This site on an enterobacterial DNA-binding protein poses a problem of mixed chemistry. Lysines and an arginine share a surface of helices and loops with aspartates, nonpolar side chains and exposed backbone, and the binder, an antibody Fv, faces them all at once. Structures and binding outcomes here are computed, and none has been measured.

Target sequence: MSVWLTAKECASLPGMPGREHNVRNKLDKYAGGNTEYRRRREGTKAFEYHIDCLPDVARAAVQSRMARQVLAETST

Starting Fv: VH: QVQLQQSGAELVKPGASVKISCKASGYTSTRIWMNWVKQRPGKGLEWIGQIYLGNGITNYNGKFKGKATLTADKSSSTAYMQFSSLTSEDSAVYFCARGDDYYPDALAYWGQGTTLTVSS VL: DIQMTQTTSSLSASLGDRVSISCRASQDVDNDLNWYQQKPDGTVKLLIHYTKYLASGVPSRFSGSGFGTDYSLTITNLEQEDIATYFCQQTLNVPETFGAGTKLEIK

The predicted pose of the binder on its target:
């Protein structure tokens, strides 16, 4: 599953800053201008970043949240 | 348990090029950034840049763009820093340093340093 | 670029003392601030990451604090092996930058 997140969606994840501007700076550092890791979210001015840009502590937190969401959806 | 082994000291003439290596052992992840740091005698630490072992993405201190080139060979867990057009101001100890895949910016592992001497 | 200022270039203290080393950033670094120890033989060791979290194997007599632009490293119960130069580093923005260092001597 390919997951793409905005800086706002990454704010306050483990290993990430809380303020959106600082999150964007860190994500831009990790993406290094590579379009495989950074793209414009369709219909917005915001950029989104591939989950593989994240430090593993933050990536694991996102993956756990998504796994819980899938389980909740399939158990109803 | 991660150990970083750097190549040996270099004595070179002005205008030469040199390539310094940094080999990691004890941990095989490619989801890490290798950082390079300069220290002139009696001076502090100066960040040169970093390279991601997984795909070769680089970030440079603009002061070192055009002077230093970072490359990596992920199959051998080795990072390289090549200098061009050396001057006496490039004489320094050069460290490689890295974090881990959980906290990539916390440089928990440092190489022993490589002394570069540029003299006429 | 973010400038990291350690205004004290050296200090002397006695065994058992408590010392604090200051580091000021030219702009808010959102706690993205590390501390390193460089021994006289040149070896470098991570002490603290993200303002306050101790690196593995670092004695609890080391601690870090701060926010915004103002950060400090505190060492209590100084021991002989604490003779070193201490550097702060911000990792929020490229280029990542270090302070000039504070040399600690034990008299």
């Amino acid at each position: 599953m390919s997951v793409w997140l905005t800086a706002k969606e990454c704010a306050s994840l483990p290993g990430m800053p809380g303020r959106e501007h600082n999150v964007r700076n860190k994500l831009d550092k990790y993406a290094g201008g590579n379009t495989e890791y950074r793209r414009r979210r369709e219909g917005t001015k915001a950029f989104e970043y591939h989950i593989d840009c994240l430090p593993d502590v933050a990536r694991a937190a996102v993956q756990s949240r998504m796994a819980r969401q899938v389980l909740a959806e399939t158990s109803t | 348990q991660v150990q970083l082994q750097q190549s040996g000291a270099e004595l070179v003439k002005p205008g030469a090029s040199v390539k310094i290596s940094c080999k990691a052992s004890g941990y095989t992840s490619t989801r890490i950034w290798m950082n390079w740091v300069k220290q002139r005698p009696g001076k502090g630490l100066e960040w040169i840049g970093q390279i991601y072992l997984g795909n070769g993405i680089t970030n440079y201190n603009g002061k070192f763009k055009g002077k230093a080139t970072l490359t990596a060979d992920k199959s051998s867990s080795t990072a390289y820093m090549q200098f061009s057009s050396l001057t006496s101001e490039d004489s320094a100890v050069y460290f490689c340093a890295r974090g881990d895949d959980y906290y990539p910016d916390a440089l928990a592992y440092w190489g022993q340093g490589t002394t570069l001497t540029v003299s006429s | 670029d973010i400038q990291m200022t350690q205004t004290t270039s050296s200090l002397s203290a006695s065994l058992g003392d408590r010392v604090s080393i200051s580091c000021r950033a030219s702009q808010d670094v959102d706690n993205d601030l590390n501390w390193y120890q460089q021994k006289p033989d040149g070896t470098v060791k991570l002490l603290i990451h993200y303002t306050k979290y101790l690196a593995s194997g670092v004695p609890s007599r080391f601690s870090g604090s701060g926010f915004g632009t103002d950060y400090s490293l505190t060492i209590t119960n100084l021991e002989q092996e604490d003779i070193a130069t201490y550097f702060c580093q911000q990792t929020l923005n490229v280029p990542e930058t270090f302070g000039a260092g504070t040399k600690l001597e034990i008299k």

H: and L: mark heavy- and light-chain residues, numbered sequentially along each chain, and residues without a prefix belong to the target. The starting Fv is the first working design, and each variant is made from and compared with the current one.

Variant L:Leu92→His, in CDR-L3, scores as a large loss in predicted affinity. The leucine rests against Asn22 and Lys26. With histidine the complex cannot be placed reliably, so the new contacts are unknown, although a rigid ring may suit this spot less well than an aliphatic chain.

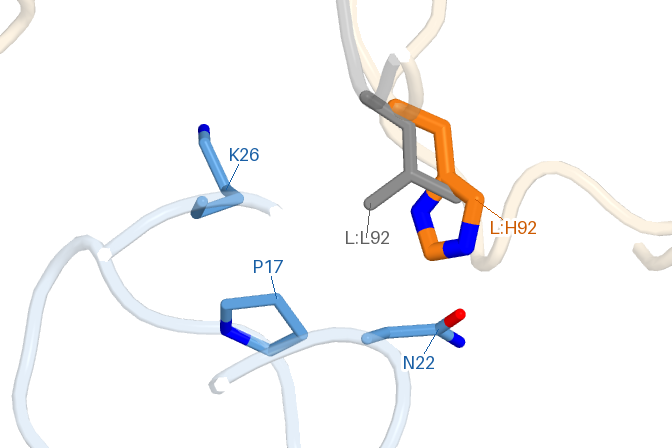
L:Leu92→His overlaid on the earlier pose, with the old side chain gray, the new one orange, and target residues Pro17, Asn22 and Lys26 blue. These views use one predicted model apiece and draw its polar contacts as dashes; the description keeps to bonds found in a majority of the models.

Together, H:Arg31→Trp, H:Asp101→Tyr and L:Leu92→Tyr are predicted to disfavor binding. Originally H:Arg31 forms a salt bridge with Asp56 and a hydrogen bond to the Leu54 backbone, H:Asp101 bonds backbone to backbone with Asp56, and L:Leu92 touches Asn22 and Lys26. The variant has no dependable pose, and the loss cannot be assigned to any one swap.

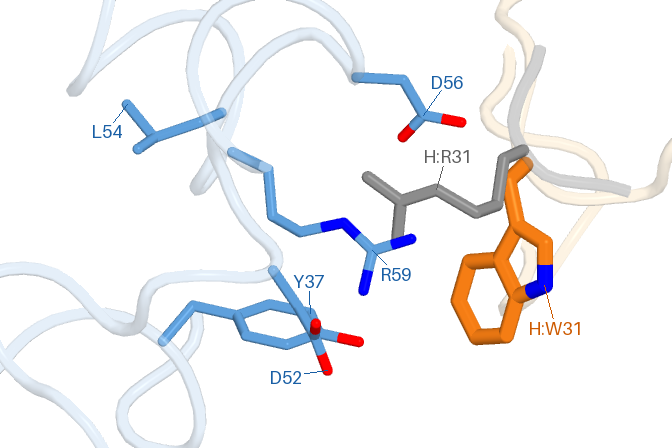
H:Arg31→Trp overlaid on the earlier pose, near Tyr37, Asp52, Leu54, Asp56 and Arg59.

The CDR-H1 swap H:Trp33→Tyr is expected to strengthen the complex. Tryptophan lies against Tyr30, whereas tyrosine lies against Lys29 and hydrogen-bonds to its backbone. A smaller ring with a hydroxyl plausibly suits this exposed backbone better. Nearby bonds shift too: H:Asn55 gains one to the Gly32 backbone, while H:Asn59 and H:Arg31 lose theirs to Lys29 and Leu54. The swap enters the working design.

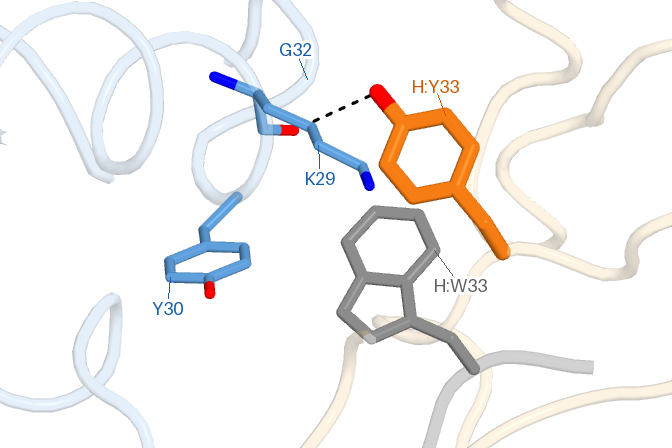
H:Trp33→Tyr beside Lys29, Tyr30 and Gly32.

Variant H:Ala106→Gly, in CDR-H3, gives a gain in predicted affinity. Neither residue keeps a steady contact with the target, but L:Tyr50 now packs against Pro17. The effect is probably indirect, perhaps because removing a methyl group lets the loops settle differently. The glycine is carried forward.

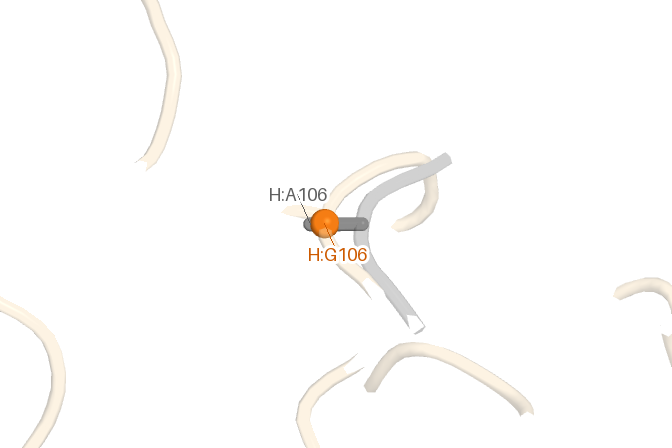
H:Ala106→Gly, with no target residue near enough to draw.

Within CDR-L3, L:Thr91→Asp is predicted to disfavor binding strongly. Aspartate keeps threonine's backbone hydrogen bond to Lys26 and adds a salt bridge to it, so the contacts do not explain the loss. Possibly another carboxylate is costly where L:Asp32 and H:Asp105 already serve that lysine.

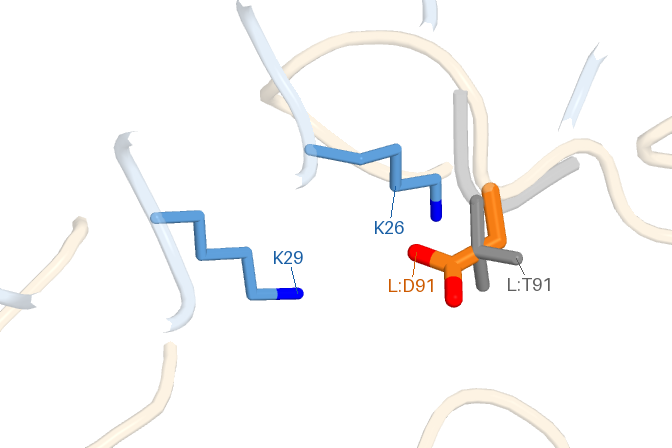
L:Thr91→Asp beside Lys26 and Lys29.

The combination of H:Pro104→Tyr, L:Lys52→Ser and L:Val94→Thr is expected to leave the complex about as stable as before. Tyrosine retains proline's packing on Tyr30 and Pro55, and also touches Leu54 and hydrogen-bonds to its backbone. Neither light-chain position has a steady target contact before or after. The added contacts bring no net benefit, though opposing effects could cancel, and none of the swaps is kept.

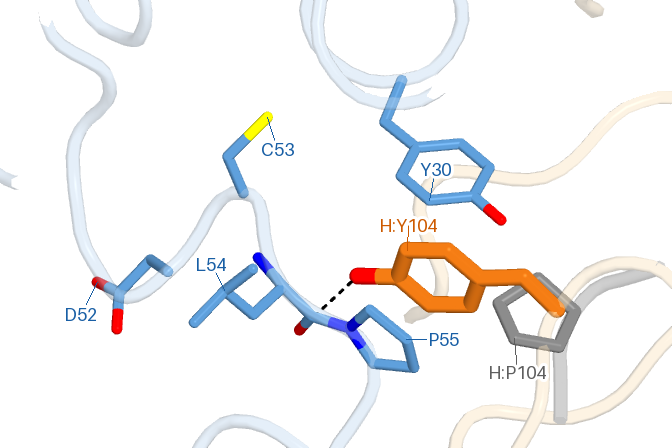
H:Pro104→Tyr among Tyr30, Asp52, Cys53, Leu54 and Pro55.

The variant with H:Asp101→Arg, H:Tyr102→Gln and L:Tyr50→Ile scores as a gain in predicted affinity. In CDR-H3, arginine keeps the backbone bond with Asp56, removes a negative charge from beside that aspartate, and hydrogen-bonds to the backbones of Asp52 and Leu54. Glutamine retains tyrosine's contact with Val57 but not with Asp56. In CDR-L2, isoleucine touches only Gly15, where tyrosine also covers Met16 and Pro17. Relieved repulsion and new hydrogen bonds are a plausible cause, but no swap is tested alone. All three join the working design.

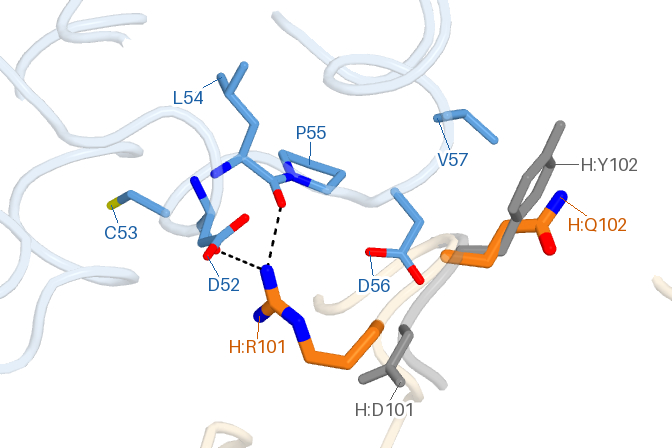
H:Asp101→Arg and H:Tyr102→Gln along the target stretch from Asp52 to Val57.

In CDR-H1, H:Tyr33→Arg is predicted to work against binding. Arginine still lies against Lys29, but it gives up tyrosine's bond to the backbone and sets a positive charge beside the lysine. That repulsion may be the cost, even though H:Tyr52 and L:Thr91 pick up bonds to Lys29. The tyrosine stays.

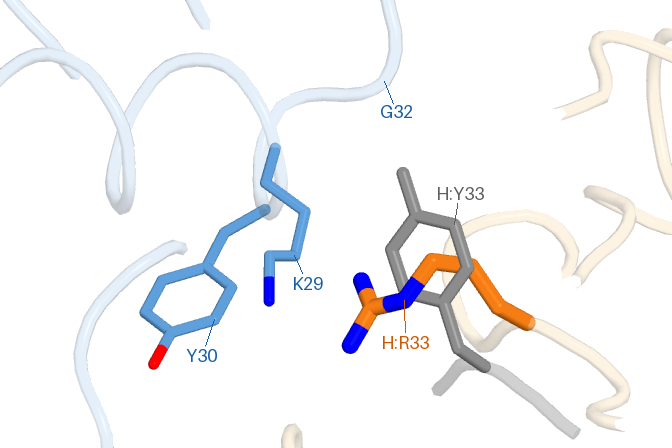
H:Tyr33→Arg near Lys29, Tyr30 and Gly32.

The CDR-L1 swap L:Asp32→Tyr is expected to weaken the complex. It trades a salt bridge with Lys26 for packing on Met16, Pro17 and Lys26 and a hydrogen bond to the Gly15 backbone. H:Tyr33 also loses its bond to Lys29. The broader contact apparently fails to repay the lost charge pair.

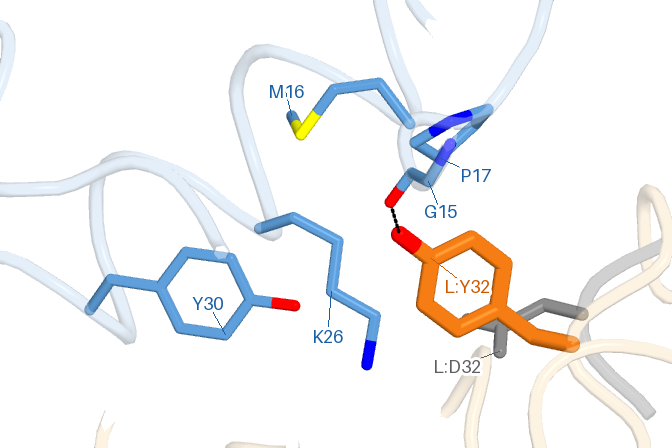
L:Asp32→Tyr among Gly15, Met16, Pro17, Lys26 and Tyr30.

Variant L:Ile50→Leu shows essentially no change in predicted affinity. Both isomers sit against Gly15, which has no side chain and so probably demands little of their branching. The working design keeps isoleucine.

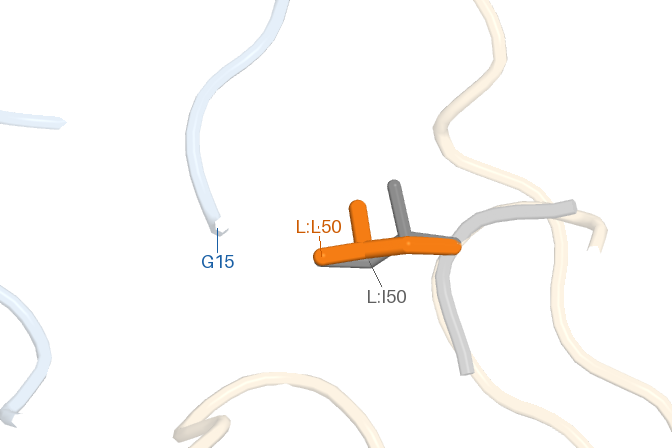
L:Ile50→Leu next to Gly15.

Within CDR-L1, L:Asp30→Ala is computed to disfavor binding. Aspartate hydrogen-bonds to Asn22 and to the backbones of Gly18 and Arg19, while packing on Pro17 and Arg19. Alanine only grazes Asn22, and the neighboring salt bridge from L:Asp28 to Arg19 disappears. A polar side chain here seems to anchor this target loop.

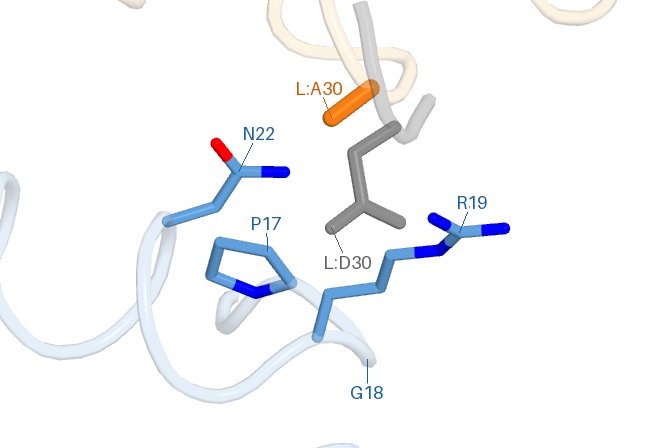
L:Asp30→Ala facing Pro17, Gly18, Arg19 and Asn22.

At the same position, L:Asp30→Gln is expected to leave the strength of the complex much as it is. Glutamine reproduces aspartate's packing and its bonds to Gly18, Arg19 and Asn22, while some heavy-chain contacts are exchanged. Read alongside alanine, this suggests that hydrogen bonding matters more here than negative charge. The aspartate is retained.

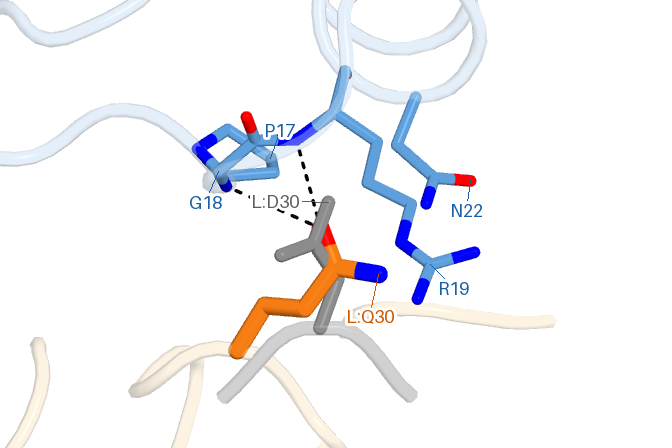
L:Asp30→Gln facing Pro17, Gly18, Arg19 and Asn22.

Variant H:Tyr103→Thr, in CDR-H3, registers a loss in predicted affinity. Tyrosine packs against Val57, whereas threonine makes no lasting target contact, and H:Gln102 also leaves that valine. The shorter side chain probably cannot cover this nonpolar spot, and a new salt bridge from L:Asp30 to Arg19 does not compensate.

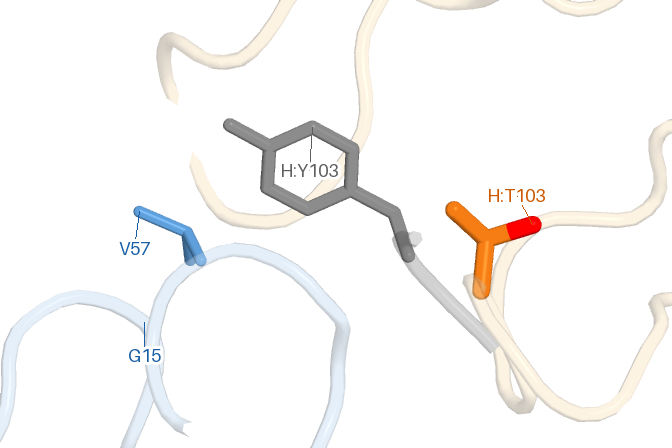
H:Tyr103→Thr with Gly15 and Val57.

In CDR-L3, L:Leu92→Trp is predicted to disfavor binding strongly. Tryptophan touches Asn22 as leucine does, but L:Asp30 loses its hydrogen bond to that residue and H:Tyr33 loses its bond to Lys29. As may be the case with histidine, the ring seems to fit poorly and disturb its neighbors.

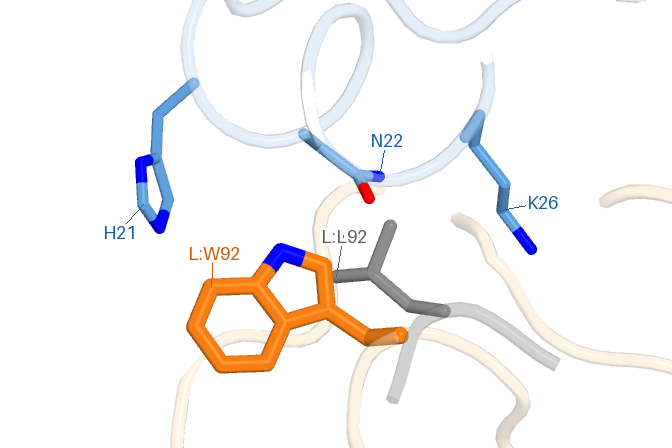
L:Leu92→Trp near His21, Asn22 and Lys26.

The swap L:Thr91→Tyr is expected to weaken the complex greatly. Threonine's backbone hydrogen bond to Lys26 gives way to a glancing contact, and H:Gln102 comes off Val57. Since aspartate also fares badly, this position may need a side chain that is both small and uncharged.

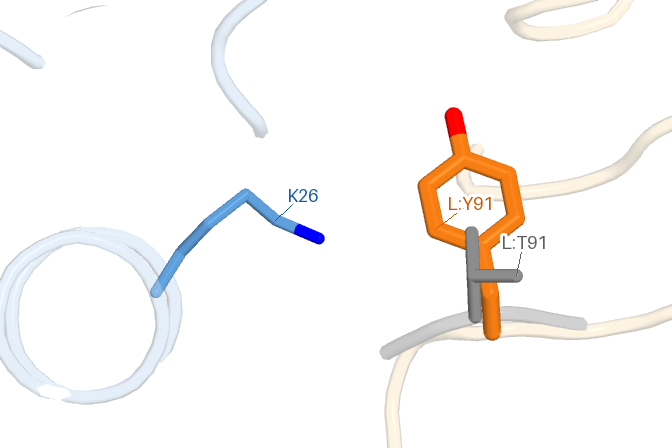
L:Thr91→Tyr beside Lys26.

Variant H:Pro104→Met comes out with lower predicted affinity. Methionine preserves the packing on Tyr30 and Pro55 and adds Cys53. However, H:Arg101 exchanges its bond to the Asp52 backbone for a salt bridge and approaches the positive Arg59, while H:Tyr33 loses its bond to Lys29. A ring may hold this arrangement better than a flexible chain, which would also fit the neutral result of the variant carrying tyrosine here.

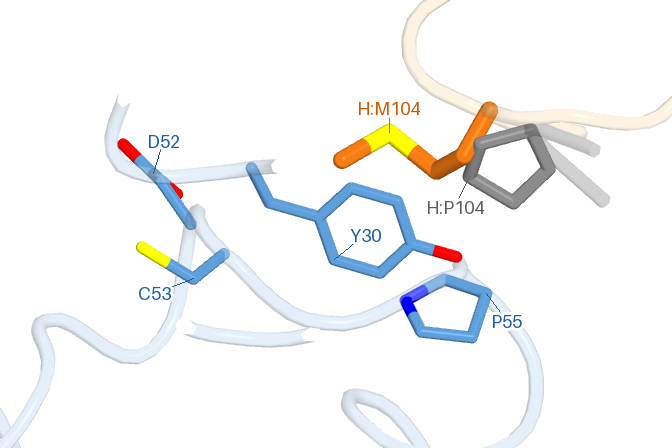
H:Pro104→Met among Tyr30, Asp52, Cys53 and Pro55.

Within CDR-L3, L:Leu92→Val has a roughly neutral influence on predicted binding. Valine packs against Asn22 just as leucine does, which suggests that the spot accepts modest aliphatic side chains. Leucine remains in the working design.

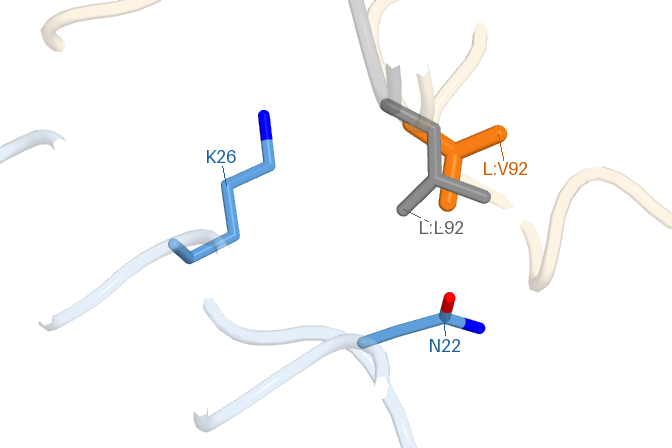
L:Leu92→Val beside Asn22 and Lys26.

The best design overall carries H:Trp33→Tyr, H:Asp101→Arg, H:Tyr102→Gln, H:Ala106→Gly and L:Tyr50→Ile. Its predicted binding is far better than that of the starting Fv, and its interface is modelled with confidence.

Final Fv: VH: QVQLQQSGAELVKPGASVKISCKASGYTSTRIYMNWVKQRPGKGLEWIGQIYLGNGITNYNGKFKGKATLTADKSSSTAYMQFSSLTSEDSAVYFCARGDRQYPDGLAYWGQGTTLTVSS VL: DIQMTQTTSSLSASLGDRVSISCRASQDVDNDLNWYQQKPDGTVKLLIHITKYLASGVPSRFSGSGFGTDYSLTITNLEQEDIATYFCQQTLNVPETFGAGTKLEIK

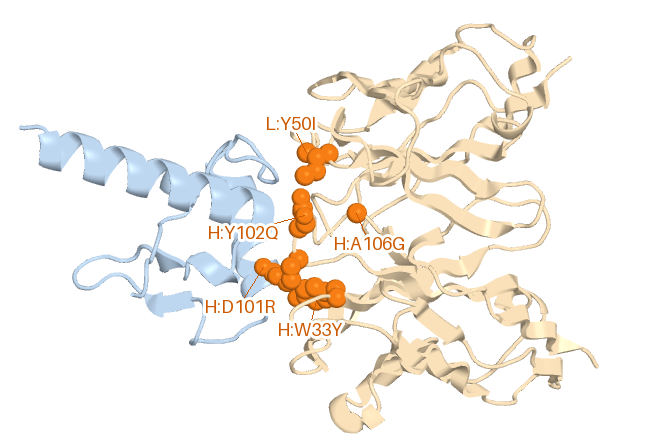
The whole final complex, with the target pale blue, the binder pale orange and the side chains that differ from the start as orange spheres.

Against this target, the predictions favor an acidic surround for the lysines, with L:Asp32 on Lys26, L:Glu96 on Lys29 and H:Asp105 on both. Only L:Asp32 is tested by a swap. Exposed target backbone appears to want polar partners: tyrosine at H:33 for Lys29, and aspartate or glutamine at L:30 for Gly18 and Arg19. Arginine at H:101 serves Asp52 and Leu54, although its benefit is seen only together with H:Gln102 and L:Ile50.

For packing, the predictions favor tyrosine at H:103 over Val57, proline at H:104 against Tyr30 and Pro55, leucine or valine at L:92 against Asn22, and isoleucine or leucine at L:50 against Gly15. They also prefer threonine at L:91 and glycine at H:106. They argue against rings at L:91, L:92 and L:32, an added acid at L:91, a positive charge at H:33, methionine at H:104, and short side chains at L:30 or H:103. An extra contact, even a salt bridge, does not by itself mean stronger predicted binding.